# An antibody Fv against ribonuclease VapC, substitution by substitution

An aspartate on a helix of ribonuclease VapC, from Actinomycetota, meets both backbone and side chains of the starting antibody's CDR-H3 loop. Glutamates line the same helix, with leucines nearby. Every structure and every change in binding described here is a prediction, with no measurement behind it.

Target sequence: MIVVGASVLVPALVDDGGSGALARERLLASDVHVPALADVEVLSAVRRAVLAGRLPAQRGAEALEDWSELTVERYPHLPLLPRAWQLRESVSAYDAQYVALAELLGVPLVTADARLSRAPGLRCAVDLLS

Starting Fv: VH: QVQLQESGPGLVKPSETLSLTCTVSGFSAKNKIVHWVRQAPGKGLEWLGVIFPGEETNYNTPFTSRLTISVDTSKNQFSLKLSSVTAADTAVYYCARWHFLKEYHWGQGTLVTVSS VL: EIVLTQSPDFQSVTPKEKVTITCRASQSVRFSLHWYQQKPDQSPKLLIKHASTLESGIPSRFSGSGSGTDFTLTINSLEAEDAATYYCQQNYTDPITFGQGTKLEIK

Computed backbone of the complex, before any changes:
């Protein structure tokens, strides 16, 4: 059981190279838990990649379909706000939702963002994909 | 278990319209991506086109004037129509569903022969 | 349109030998190159996706390598059941295209 950040979710869905392969392997090996905002983060990142010309639109549509069919446990944000607020000087509000969720569930946060893995004050294990 | 099954007439006369269905199970056809591919006897694979969520389509260039791909979500079916067929359209026709995360699925294929 | 050119078109091979099939793309497809096996009267069966990732249930004697424009499918110790036609396929950009095929027969 893991909480997975968007920095892992997005490559798992769109990256045909080694980073994507690593992300997919990690994602499919465990039960995935995310704050509900993960849906919007995935949509936003795929949209940006398509509009920037880094991803063909067909590949973007496939990524979103794959995301919709992946079994993922989603969590509301409101219960996470008090802990996310305590983290305001360490991580972004978006990252704080993932951190607070991982802390609540007592499970690792899997991320490809090295800055998050070094952030002070976290109460969960951070599993950095390199 | 995801499955795709093509069905069609087997024989179509030249100049007529070839009409096929792809019945899917293990997933809803609504807002799904399905590809169509064909293979002439003894020849290679040729991509025909794809249908996207919202029923937007993209067809391979040689087929843009003759090909229609559609979905009927109430029947859990995708359909292909190819107009003005000739002997060159004789092939095994496949529907297929391809994923980045999951296994790829192909139908068994259905042979369509264009003959007088 | 990205043209995929396979080599060889045909090869007669002895069991237990190493077989190498190549696929060359007319422009870069990065790692979005996939390998299929097709036996007579069957639909294509995916062997390798994203250049080198072995599909679930495929024997480890199959491997893939390459990126960009040059790709290789390798069968390290050929078995009789590997007699088939092999296709590469790209889905990096539309239209999706396939190589012309490589037919392997057992001597």

Binder residues carry the label VH or VL, and unlabelled residues, such as that aspartate, D66, belong to the target. Numbering runs sequentially along each chain and follows no antibody scheme. Each round modifies the incumbent, meaning the best design so far.

## Round 1: VH N31->R and VL R30->K

It would seem that VH N31->R with VL R30->K leaves predicted affinity far lower. In the incumbent, VH N31 only grazes E65, while VL R30 lies against D16 and forms a salt bridge with it. Lysine keeps the charge but lacks arginine's broad hydrogen-bonding group. The variant cannot be placed reliably, however, and either substitution could be responsible.

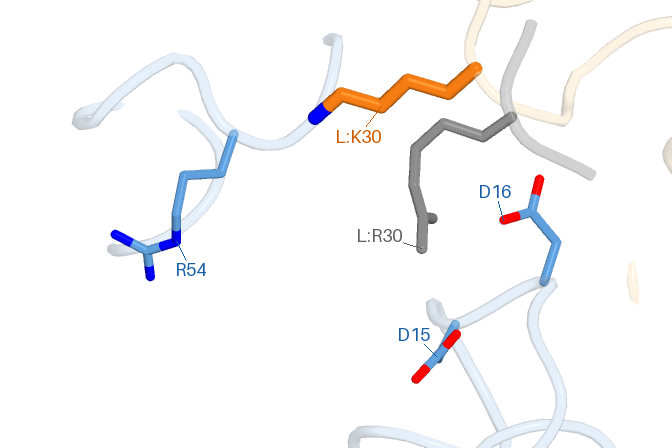
VL R30->K near target D15, D16 and R54, with the old side chain gray, the new one orange and target residues blue. The close-ups each come from a single predicted structure, whose polar contacts are dashed; the text goes by what most predictions agree on, which may be fewer bonds.

## Round 2: VL F31->N and VL S32->I

If VL F31->N with VL S32->I is tested, it is expected to come out far behind the incumbent. Both original CDR-L1 residues hydrogen-bond to D16, and the ring rests on the D16–G17 loop. Losing the ring and the serine hydroxyl together plausibly loosens that grip, though there is no dependable pose to check.

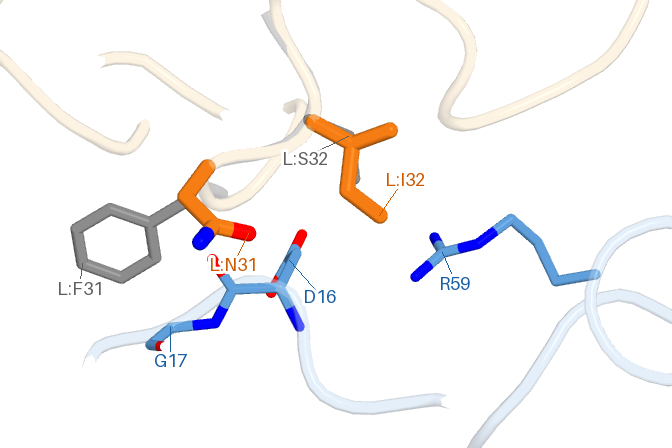
VL F31->N and VL S32->I, laid onto the incumbent's pose, with target D16, G17 and R59.

## Round 3: VL D94->F

The predicted binding verdict for VL D94->F: worsened. This CDR-L3 position sits against Q58 before and after, so the contacts do not explain the loss. A polar side chain may simply be a better neighbour for glutamine.

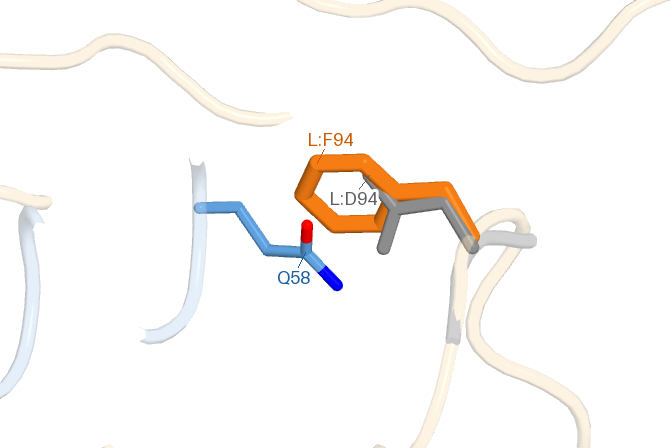
VL D94->F beside target Q58.

## Round 4: VL F31->Y and VL Y92->L

Here the variant is VL F31->Y with VL Y92->L, and its modelled binding is much weaker than the incumbent's. One substitution adds a hydroxyl to the ring over D16 and G17. The other removes a CDR-L3 ring that brushes D16, P56 and R59 and might support the surrounding loops. Without a trustworthy pose, the cause stays open.

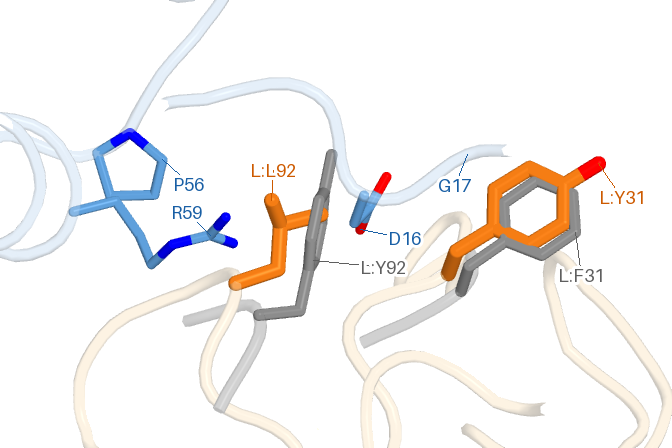
VL F31->Y and VL Y92->L with target D16, G17, P56 and R59.

## Round 5: VL N91->D

For VL N91->D, we'd expect binding on par with the incumbent's. The asparagine hardly reaches R59, and the aspartate brings a negative charge close to E62. Any repulsion appears to cost little, but nothing is gained, so the incumbent stays.

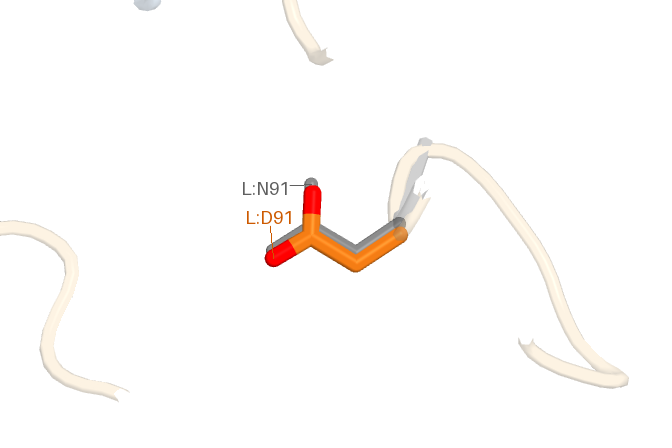
VL N91->D, with no target residue near enough to draw.

## Round 6: VH R97->S and VH H99->Y

VH R97->S with VH H99->Y would seem to leave computed affinity far lower. In CDR-H3, VH R97 forms salt bridges with E65 and E69, and VH H99 hydrogen-bonds to D66. The variant's placement is uncertain. Removing a positive charge opposite an acidic helix is a likely cost, although the bulkier tyrosine may contribute.

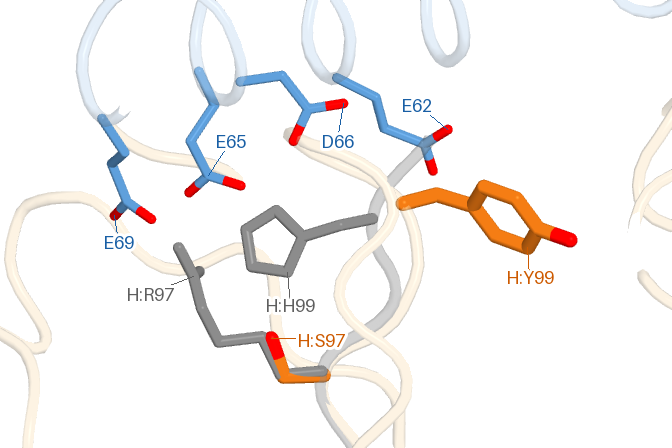
VH R97->S and VH H99->Y, laid onto the incumbent's pose, with target E62, E65, D66 and E69.

## Round 7: VH F100->V

If tested, VH F100->V is predicted to fall far behind the incumbent. The phenylalanine touches L13 through D16, R24 and R59, while its backbone hydrogen-bonds to D66. Valine yields no reliable pose. Perhaps it gives up that packing without offering a polar interaction in exchange.

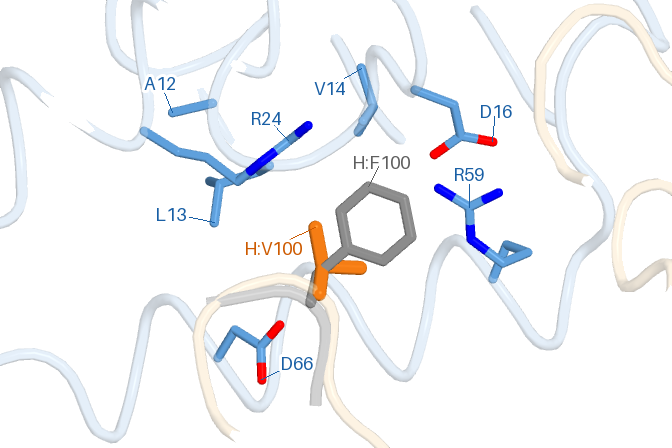
VH F100->V among target L13, D16, R24, R59 and D66.

## Round 8: VL V29->K and VL H50->R

For VL V29->K with VL H50->R, the computed verdict is worsened binding. Both original residues skim D16, and VL H50, in CDR-L2, also approaches R24. Extra positive charge might suit D16 yet repel R24, but this is conjecture because the new contacts cannot be assigned.

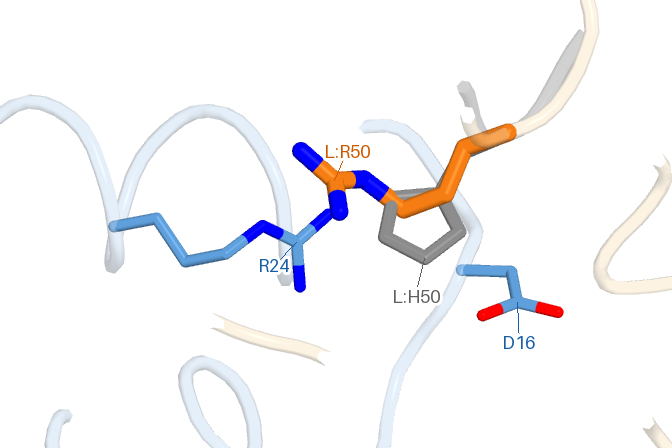
VL H50->R with target D16 and R24.

## Round 9: VH L101->Y and VL S32->I

This round assesses VH L101->Y with VL S32->I, and predicted binding is much weaker than the incumbent's. VH L101 nestles against L13, R24 and D66, where tyrosine may be too large. Isoleucine again removes the hydroxyl facing D16. No convincing pose emerges, and since VL S32->I has a partner here as in round 2, its own cost is unknown.

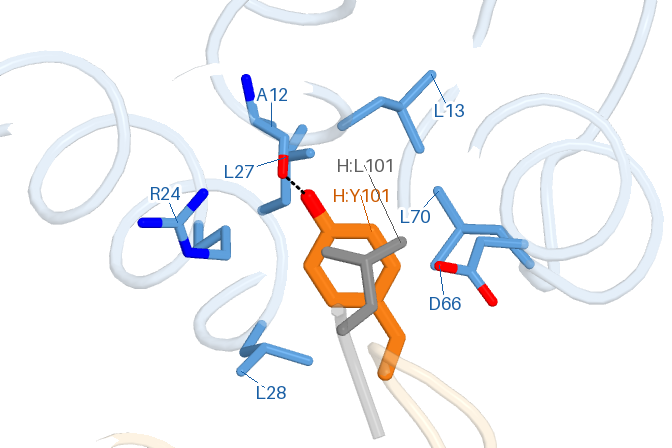
VH L101->Y among target L13, R24, L27, D66 and L70.

## Round 10: VH F100->P

For VH F100->P, we'd expect much weaker binding than the incumbent's. Proline removes the ring's packing, restricts the loop and has no backbone NH to donate. That could disrupt the backbone hydrogen bond to D66, though the modelled pose is too uncertain to confirm it. The starting design remains the incumbent.

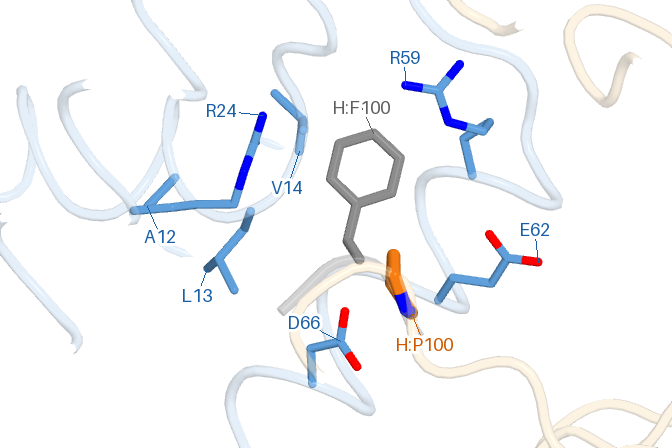
VH F100->P, laid onto the incumbent's pose, with target L13, R24, R59, E62 and D66.

## Round 11: VH K102->F

It would seem that VH K102->F leaves predicted affinity higher, making this the new incumbent. Lysine forms a salt bridge with E69 and hydrogen-bonds to its backbone. Phenylalanine gives up both and spreads across D66, E69 and L70, while VH H99 loses its packing against D66. Covering the nonpolar surface around L70 probably outweighs those losses. Exposed salt bridges often contribute little because water competes for both charges.

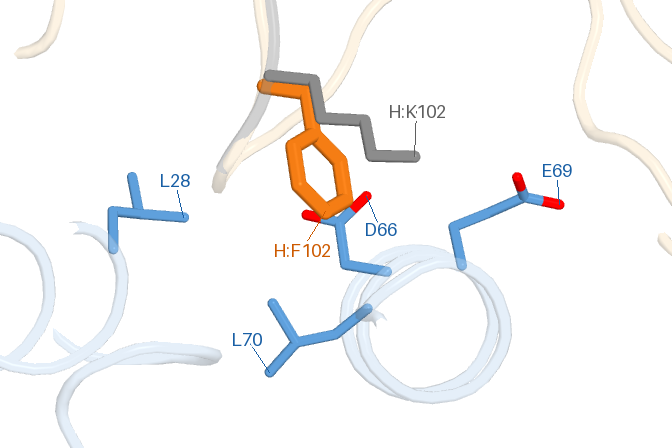
VH K102->F with target L28, D66, E69 and L70.

## Round 12: VH W98->F and VH F100->T

If VH W98->F with VH F100->T is tested, it is expected to come out ahead of the incumbent, and both are carried forward. VH position 98 goes from no persistent contact to a light touch on E62. Threonine keeps the backbone bond to D66 but, of the ring's packing partners, retains only R24.

Elsewhere, VH H35 gains a hydrogen bond to E62, VH W47 and VH N58 engage Q58, and VH K32 loses its salt bridge with E69. This suggests that the interface settles differently. Threonine is about valine's size but polar, which may matter. Yet both the partner substitution and the background differ from round 7, so it cannot take sole credit.

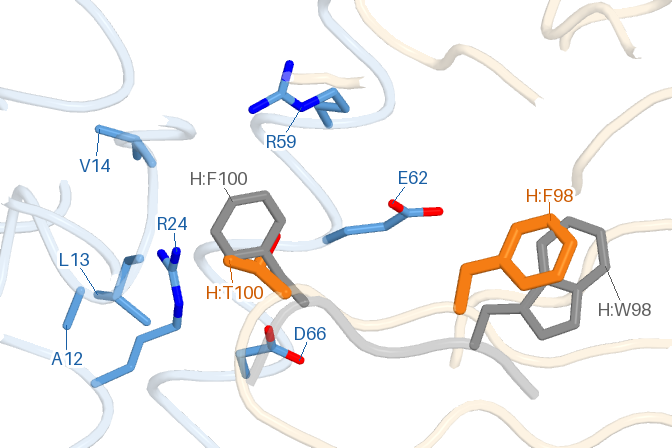
VH W98->F and VH F100->T with target L13, R24, R59, E62 and D66.

## Round 13: VH F52->L and VL P95->L

The predicted binding verdict for VH F52->L with VL P95->L: improved, so both join the incumbent. In CDR-H2, leucine stays against Q58 but lets go of A61. VL position 95 has no lasting target contact in either form, so any effect there is presumably indirect.

VH T100 gains hydrogen bonds to R59 and E62, and VH N58 now packs against Q58. Meanwhile, VH H35 loses its bond to E62, and packing is lost between VH W47 and Q58 and between VL R30 and D16. Either substitution could drive this exchange.

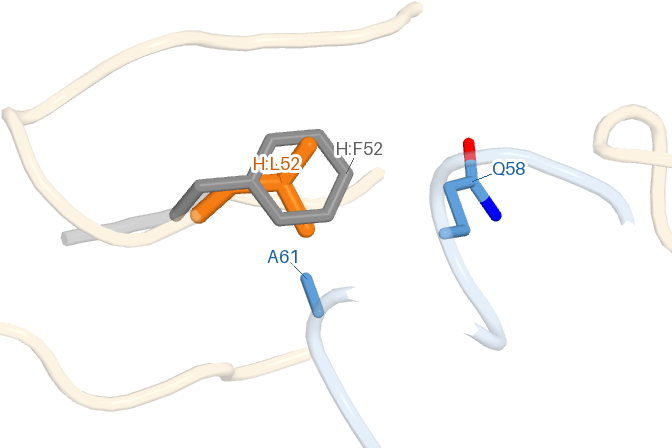
VH F52->L with target Q58 and A61.

## Round 14: VH I33->L and VL I96->D

Here the variant is VH I33->L with VL I96->D, and its computed binding is on par with that of the incumbent, which stays. In CDR-H1, leucine keeps A61, E62 and the backbone bond to E65, but loses packing on E65. The aspartate turns a glancing contact with Q58 into a hydrogen bond. Other changes may cancel: VL R30 re-engages D16, for example, while VL H50 and VH T100 lose bonds to D16 and R59, respectively.

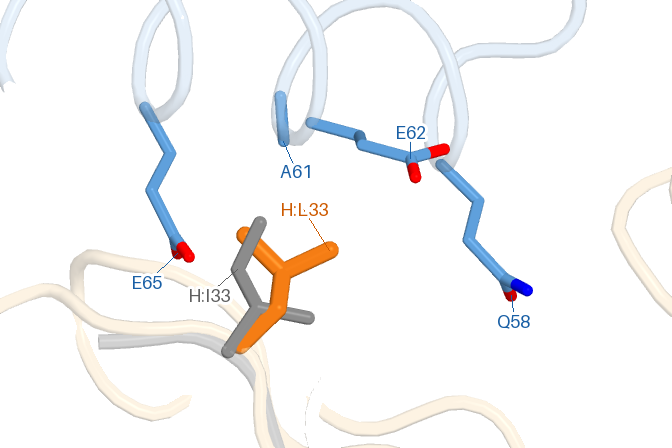
VH I33->L with target Q58, A61, E62 and E65.

## Round 15: VL S32->N and VL T93->W

For VL S32->N with VL T93->W, we'd expect weaker binding than the incumbent's. Asparagine keeps a hydrogen bond to D16 and adds packing and a backbone bond, while tryptophan loses threonine's faint contact with P56. Across the interface, VH L52 and VH N58 stop packing against Q58, and VH T100 loses its bond to R59. Those distant losses may outweigh the local gains.

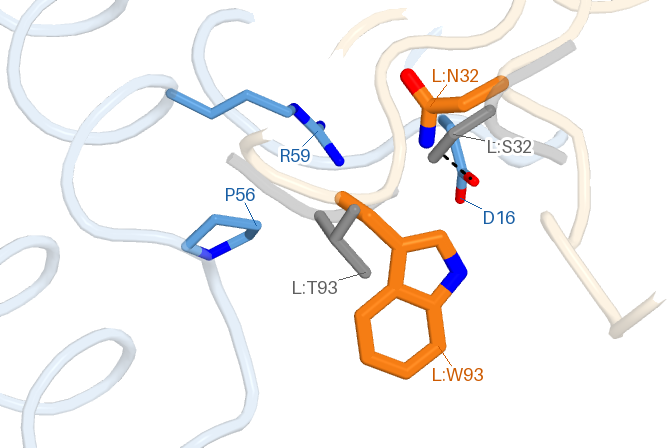
VL S32->N and VL T93->W with target D16, P56 and R59.

## Round 16: VH H99->K and VL F31->Y

VH H99->K with VL F31->Y would seem to leave predicted affinity where it was, so neither is kept. Lysine replaces a hydrogen bond to D66 with salt bridges to E65, D66 and E69. The same Q58 and R59 contacts disappear as in round 15, perhaps offsetting them. Tyrosine covers D16 and G17 as phenylalanine does. Its tolerance here casts suspicion on VL Y92->L in round 4, although the backgrounds differ.

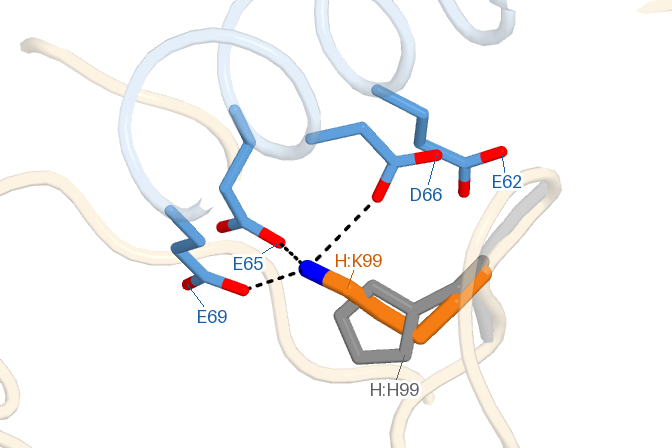
VH H99->K with target E62, E65, D66 and E69.

## The resulting design

The round 13 design ranks best overall, with predicted binding far stronger than the start's. It carries VH F52->L, VH W98->F, VH F100->T, VH K102->F and VL P95->L.

Final Fv: VH: QVQLQESGPGLVKPSETLSLTCTVSGFSAKNKIVHWVRQAPGKGLEWLGVILPGEETNYNTPFTSRLTISVDTSKNQFSLKLSSVTAADTAVYYCARFHTLFEYHWGQGTLVTVSS VL: EIVLTQSPDFQSVTPKEKVTITCRASQSVRFSLHWYQQKPDQSPKLLIKHASTLESGIPSRFSGSGSGTDFTLTINSLEAEDAATYYCQQNYTDLITFGQGTKLEIK

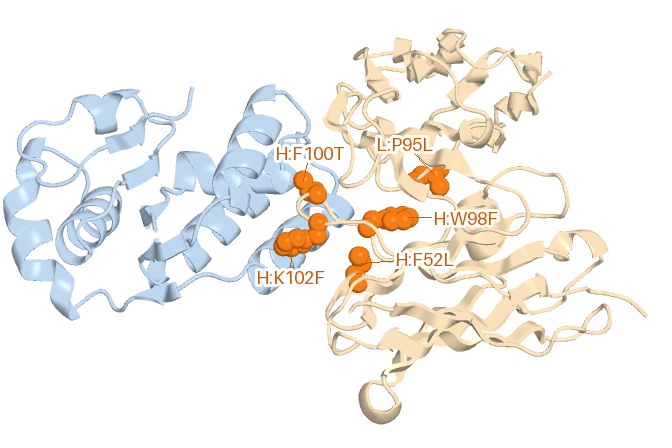
The final complex, with the target pale blue, the binder pale orange and side chains that differ from the start as orange spheres.

## What this target wants from a binder

The predictions favor a CDR-H3 that holds D66 through the backbone of VH positions 100 and 101. Beside it, leucine at VH 101 covers the patch around L13, L27 and L70, and phenylalanine at VH 102, the only improvement isolated by a single substitution, also reaches L70. Threonine suits VH 100 in the company of VH F98, offering hydrogen bonds to R59 and E62.

Around this core, they favor arginine at VH 97 facing E65 and E69, a hydrogen-bond donor at VH 99, and an aliphatic side chain at VH 33. The D16 loop is met by a ring at VL 31, serine at VL 32 and histidine at VL 50. Q58 is met by VH L52 and the polar VH N58 and VL D94.

The predictions argue against valine or proline at VH 100 and phenylalanine at VL 94, at least in the starting background. Paired substitutions also counsel caution about removing VH R97, enlarging VH L101 or placing isoleucine at VL 32. Acidic as this site is, adding positive charge brings no predicted gain in any variant that includes it.